Designing a nanobody against a DUF2750 domain-containing protein

The target was a DUF2750 domain-containing protein from Gammaproteobacteria.

Target sequence: MKTDQPSDISDKKMEQNFKKNYQDFIENVLHTQKVWGLQCAEGWAVCESNDYKDKEVLLFWSDENKAKKLAIDEWADYQPMMIEIDVFIDSWLHGMDEDGIYVGVDWGTDLDGVEIEPVVLIDDLLDD

Starting nanobody, numbered sequentially along its chain: EVQLVESGGGLVQAGGSLRLSCVASGITLFNPELAWYRQPPGNERDWVATINVLSTHYADSVKGRFTVSRDNAKNTLYLQMNSLEPEDTATYYCWDKYRDIWGQGTLVTVSS

Predicted structure:
Amino acid sequence: MKTDQPSDISDKKMEQNFKKNYQDFIENVLHTQKVWGLQCAEGWAVCESNDYKDKEVLLFWSDENKAKKLAIDEWADYQPMMIEIDVFIDSWLHGMDEDGIYVGVDWGTDLDGVEIEPVVLIDDLLDD
Amino acid sequence: EVQLVESGGGLVQAGGSLRLSCVASGITLFNPELAWYRQPPGNERDWVATINVLSTHYADSVKGRFTVSRDNAKNTLYLQMNSLEPEDTATYYCWDKYRDIWGQGTLVTVSS
């Protein structure tokens, strides 16, 4: 079927891709028991939320290569770092919840995707 | 085994500055939430500062004078202490909240 409809169809495809990326992240992380971030000496890969005014999104990936693809431009000096799932849940997500930071997972170079509260991601990882 | 080791304490004149370091060994990744506490002579251990993922928090007595920071590449937590006062005299400890472990402490003495 041709998908040359107006922006409504493009928006629905984008939403479907975001949900797929989120679900794939959950599945992959539960399988490998590992999460990947990007870090430099002073901090981690963070950007402004696309969905919420004055909020920040901290980024994570389900595998090293996905994270490495984002080590470009302003993040060119950042390095992938591995976080074990227990540490991710018990330390990172809880600390981010205290800071009011949203989580972005398996985002690509367009820096867009699902933005989720840390406590919701904790629930999804524990409820498999 | 994960161990925290503080350093940088010493004797300093009132109004002076010191930078304390807390280095983690036995791991390659420092947890994001860390804190500094201090124990003045003959007193209980008091909270000084906390660093979280993107935020820092300070006890009222040190706001504007102390700054907490980290260096992920060195697994090191810092406490920059400026405008020191005699009441800042204490043994300073770092704390890893997730692991619930403490360093052995570094003594800071501020003379008048």

All structures were computed, and every effect on binding is a judgment from the modelled interface rather than a measurement.

The first variant, L29I/P32F in the nanobody's CDR1, caused a large fall in predicted affinity. Binder L29 had only grazed the target around M81, I83 and W92, while binder P32 had rested against target S91 and W92. The variant could not be placed reliably, and neither change could be blamed alone.

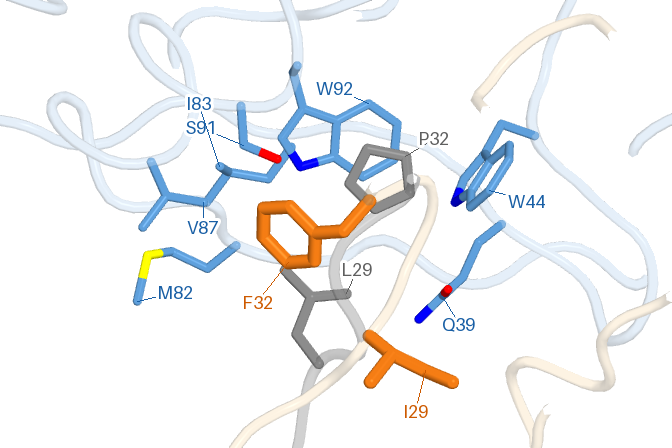
L29I/P32F overlaid on the earlier pose near target I83, S91 and W92, with old side chains gray, new ones orange and target residues blue. Only one of the repeated predictions is pictured each time, with dashes for its possible hydrogen bonds; a bond that most other predictions lack is treated as absent in the text.

With P32S/E33Q, predicted affinity also fell steeply. Binder E33 had sat near target E98, so glutamine might have relieved repulsion between two acids, while serine gave up the proline ring beside S91 and W92. No dependable binding mode emerged to show either effect.

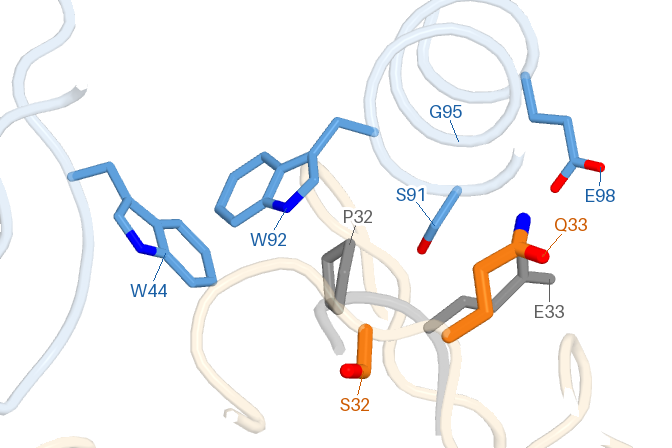
P32S/E33Q overlaid on the earlier pose, with target S91, W92 and E98.

Y98F, in CDR3, left predicted affinity about level and was not kept. Phenylalanine lay against target V87, D90 and S91 just as tyrosine had, suggesting that the hydroxyl added little in this pose.

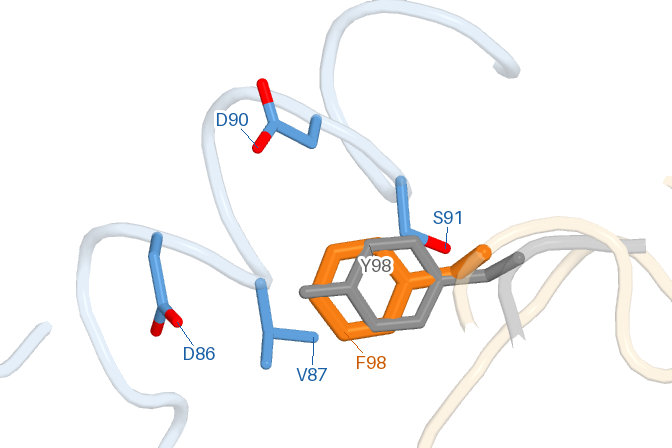
Y98F with target D86, V87, D90 and S91.

Predicted affinity dropped sharply with V53K in CDR2. The valine had nestled among target W44, G95, M96 and I101, with its backbone hydrogen-bonded to D99. The variant had no trustworthy pose, but a long, charged side chain plausibly suited this largely nonpolar patch poorly.

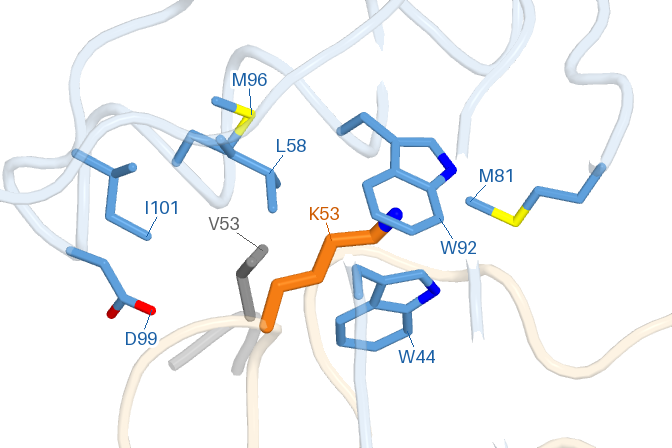
V53K overlaid on the earlier pose, with target W44, M96, D99 and I101.

E33Y/V53Y likewise brought a large fall in predicted affinity. It removed the binder's acid near target E98 and put a bulky ring where valine had met W44 and M96. Crowding was one possibility, though the complex was too uncertain to tell.

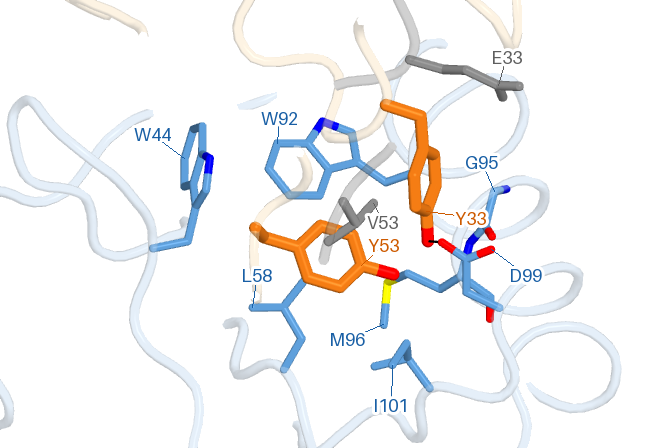
E33Y/V53Y with target W44, W92, M96 and D99.

For P32H/E33P, predicted affinity was again far lower. Moving the proline one position along could have reshaped the binder loop facing target S91, W92 and E98, but there were no reliable new contacts to inspect.

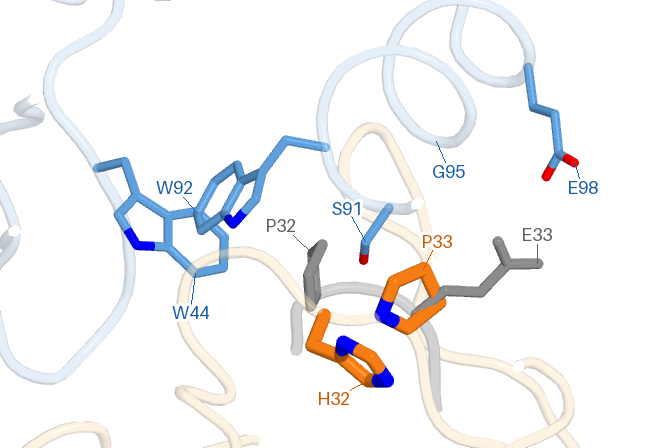
P32H/E33P overlaid on the earlier pose, with target S91, W92 and E98.

N31T/P32Y produced a large rise in predicted affinity and became the baseline. Binder N31 had only brushed target V87 and S91, whereas T31 hydrogen-bonded to S91. Binder Y32 reached much farther than proline, lying against W92, G95, M96, D99 and I101, with hydrogen bonds to D99 and, through its backbone, to S91. Nearby, binder F30 gained contacts with Q39, M81 and W92, E33 no longer sat by E98, and N52 left G95.

Tyrosine's combination of a broad ring and a polar tip seemed well matched to a nonpolar patch edged by an acid. The earlier fall with L29I/P32F cautioned against crediting a ring alone, however, and the shares of T31 and Y32 were never separated.

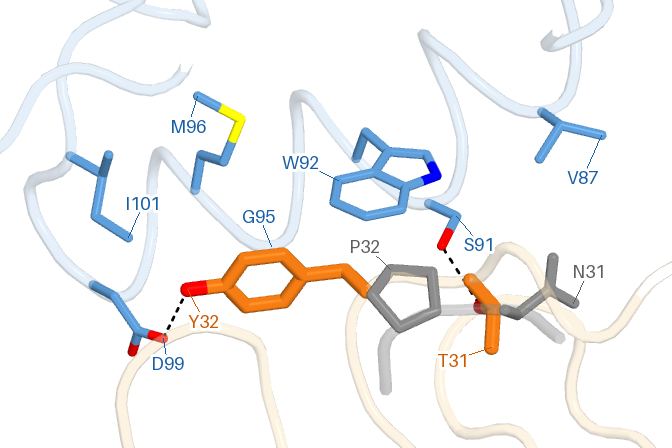
N31T/P32Y with target S91, W92, G95, M96, D99 and I101.

Y32R/V53M sent predicted affinity far below this baseline. It replaced both the tyrosine spanning target W92 to I101 and the valine, which now sat against W44, L58 and W92. Arginine could in principle have paired with D99, but no credible pose was found.

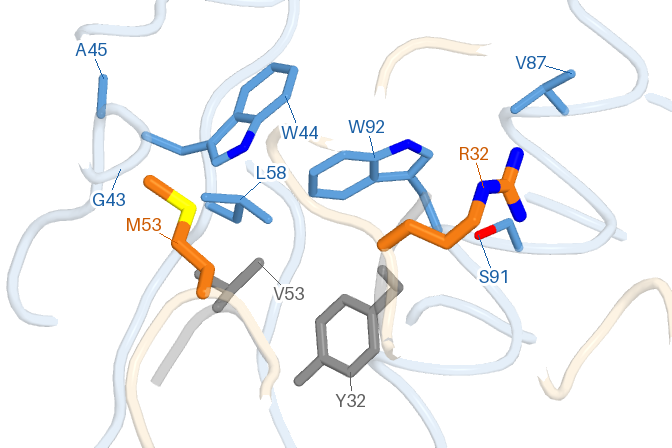
Y32R/V53M overlaid on the earlier pose, with target W44, L58, S91 and W92.

A large fall in predicted affinity followed L54I/Y98V. In CDR2, isoleucine kept leucine's contact with target I101 and added D99. In CDR3, the baseline's Y98 had lain along S91, H94, G95 and E98 and hydrogen-bonded to E98, while valine reached only D90 and S91. Binder K97 also lost its salt bridge to E98, and T31 its hydrogen bond to S91. Losing the ring was a plausible cause, although the changes were not tested apart.

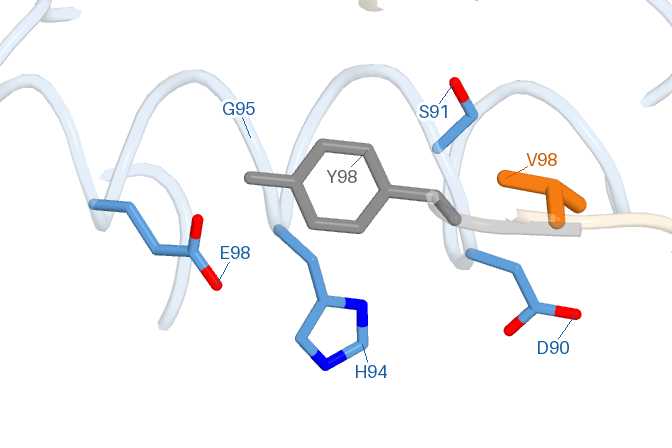
The Y98V change with target D90, S91, H94, G95 and E98.

L54W lowered predicted affinity. Tryptophan touched target I101 as leucine had, so the extra bulk found no new partner. The contacts did not otherwise explain the fall.

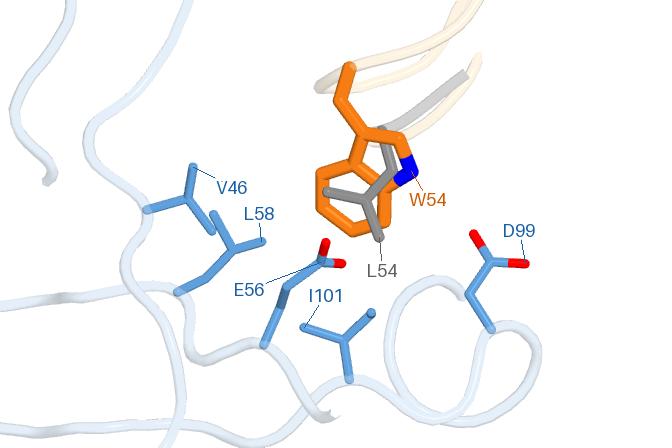
L54W with target V46, E56, L58 and I101.

Predicted affinity also fell with V53Y alone. Tyrosine kept valine's contacts with target W44 and W92 but exchanged L58 for G43. This suggested that the compact valine settled against L58 in a way the larger ring could not.

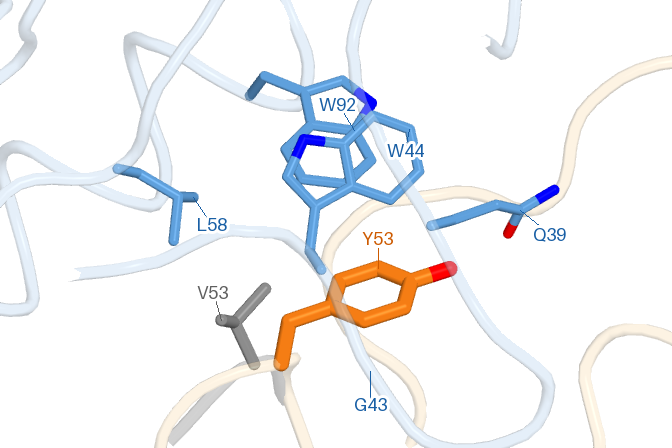
V53Y with target G43, W44, L58 and W92.

T31W/V53R gave a steep fall in predicted affinity. It removed the threonine hydroxyl bonded to target S91 and brought a charge to the position facing W44, L58 and W92. The pose was unresolved, so either change could have been responsible, though the result echoed V53K.

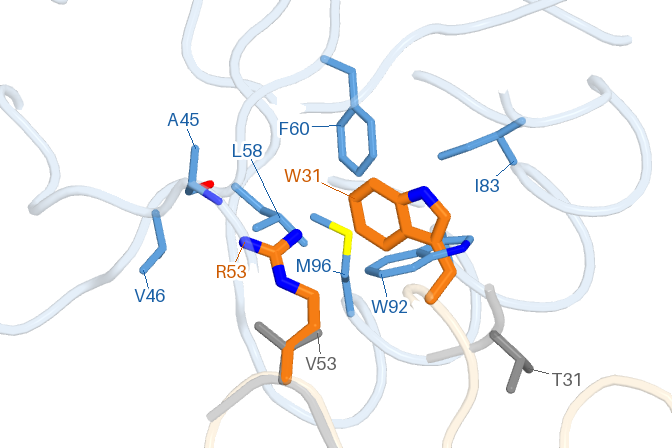
T31W/V53R overlaid on the earlier pose, with target L58, I83, W92 and M96.

With Y98L/R99H in CDR3, predicted affinity fell. Leucine met target V87, D90 and S91, giving up tyrosine's contacts with H94, G95 and E98. Binder R99 had leaned on V87, but histidine found no lasting partner. Elsewhere, binder L54 gained V46 while F30 lost Q39 and W44. The result fitted a preference for a ring at binder position 98 without isolating it.

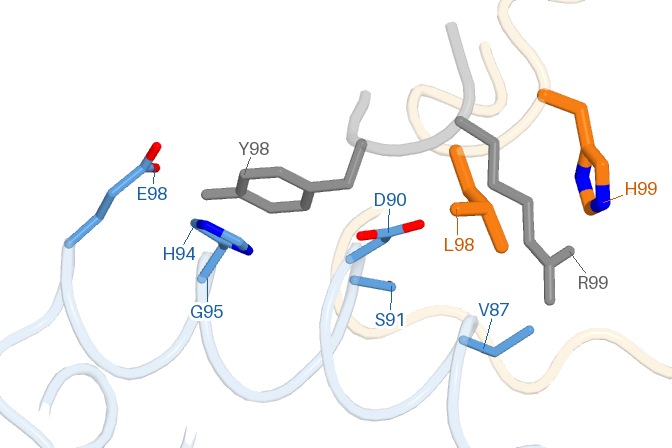
Y98L/R99H with target V87, D90, S91, H94 and E98.

F30N, in CDR1, raised predicted affinity and was carried forward as the baseline. Phenylalanine had rested against target Q39, W44 and M81. Asparagine kept the backbone hydrogen bond to W92 and added a bond to the backbone of M82, so a small polar group may have suited this strand better than a large ring. The effect was not purely local: binder Y98 shifted from H94 toward V87 and D90, E33 moved away from the similarly charged D99, and T31 lost its bond to S91.

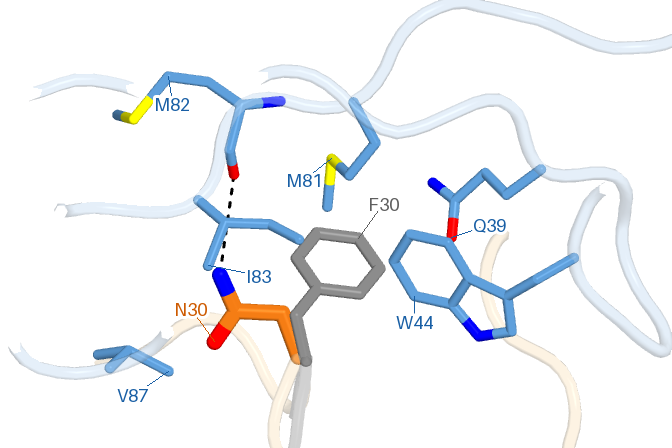
F30N with target Q39, W44, M81 and M82.

Predicted affinity rose again with N52K in CDR2, which joined the baseline. Asparagine's hydrogen bond to target D99 became a salt bridge from lysine, and binder L54 gained contact with L58. The charge probably helped because it faced an acid, whereas the neighboring position 53 faced nonpolar side chains.

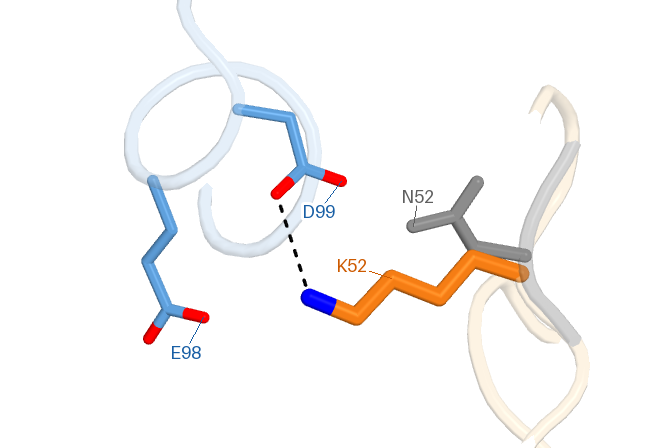
N52K with target E98 and D99.

L54E brought predicted affinity down. Leucine by now lay against target V46, E56, L58 and I101. Glutamate retained V46 and I101 but lost L58 and put its negative charge near E56. Repulsion and poorer nonpolar contact both likely contributed.

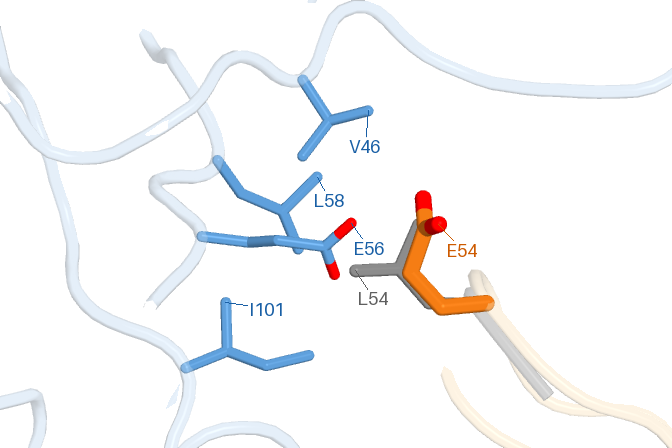
L54E with target V46, E56, L58 and I101.

T31S made no appreciable difference to predicted affinity, and threonine stayed. It had been only skimming target V87, S91 and W92, and serine skimmed S91 and W92, so the methyl group seemed dispensable. Binder K52 gained closer contact with D99 while N30 lost its bond to M82, suggesting that this bond alone did not explain the benefit of F30N.

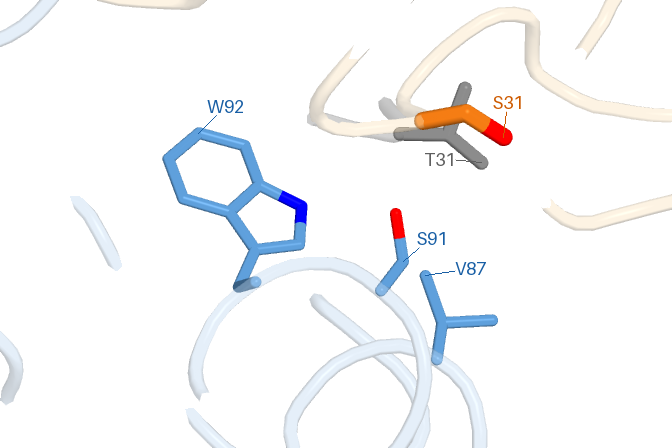
T31S with target V87, S91 and W92.

The best design overall carried F30N/N31T/P32Y/N52K. Its predicted affinity was far above that of the starting nanobody, and its interface was modelled with confidence.

Final sequence: EVQLVESGGGLVQAGGSLRLSCVASGITLNTYELAWYRQPPGNERDWVATIKVLSTHYADSVKGRFTVSRDNAKNTLYLQMNSLEPEDTATYYCWDKYRDIWGQGTLVTVSS

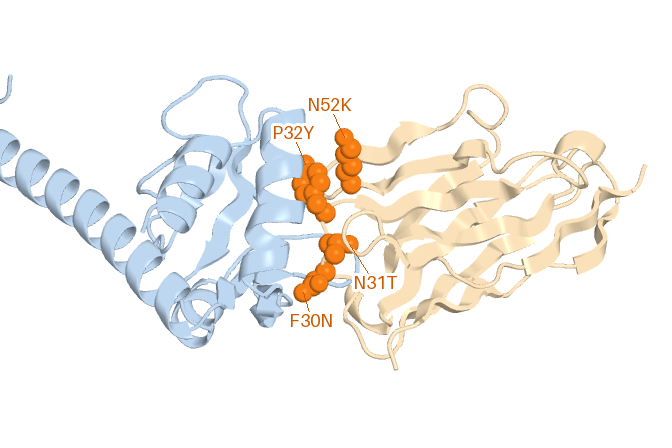
The whole final complex, with the target pale blue, the binder pale orange and the side chains that differ from the start as orange spheres.

The predictions favored a binder that covered the target's nonpolar surface around W44, L58, W92 and M96 and met the polar groups at its edges. In CDR1, that meant tyrosine at 32, lying across S91, W92, G95 and M96 and bonding to D99, together with a small polar residue at 31 and asparagine at 30 beside M81 and M82. In CDR2, it meant lysine at 52 to pair with D99, a compact valine at 53, and leucine at 54 against V46, L58 and I101. In CDR3, an aromatic ring at 98 was favored against V87, D90 and S91. The tyrosine there bonded to target D86 in the final model, though phenylalanine had served about equally in the starting design. The binder's framework also contributed through R70 against W44 and N72 along Q39, C40 and A41, neither of which was varied.

The predictions argued against a positive charge or a large ring at binder position 53, and against tryptophan or an acid at 54. More tentatively, since these changes came only in pairs, they disfavored replacing Y32 or putting an aliphatic residue at 98. Binder E33 remained near target E98, but every variant that replaced it also carried another change and fell sharply in predicted affinity, so the value of removing that charge stayed unknown.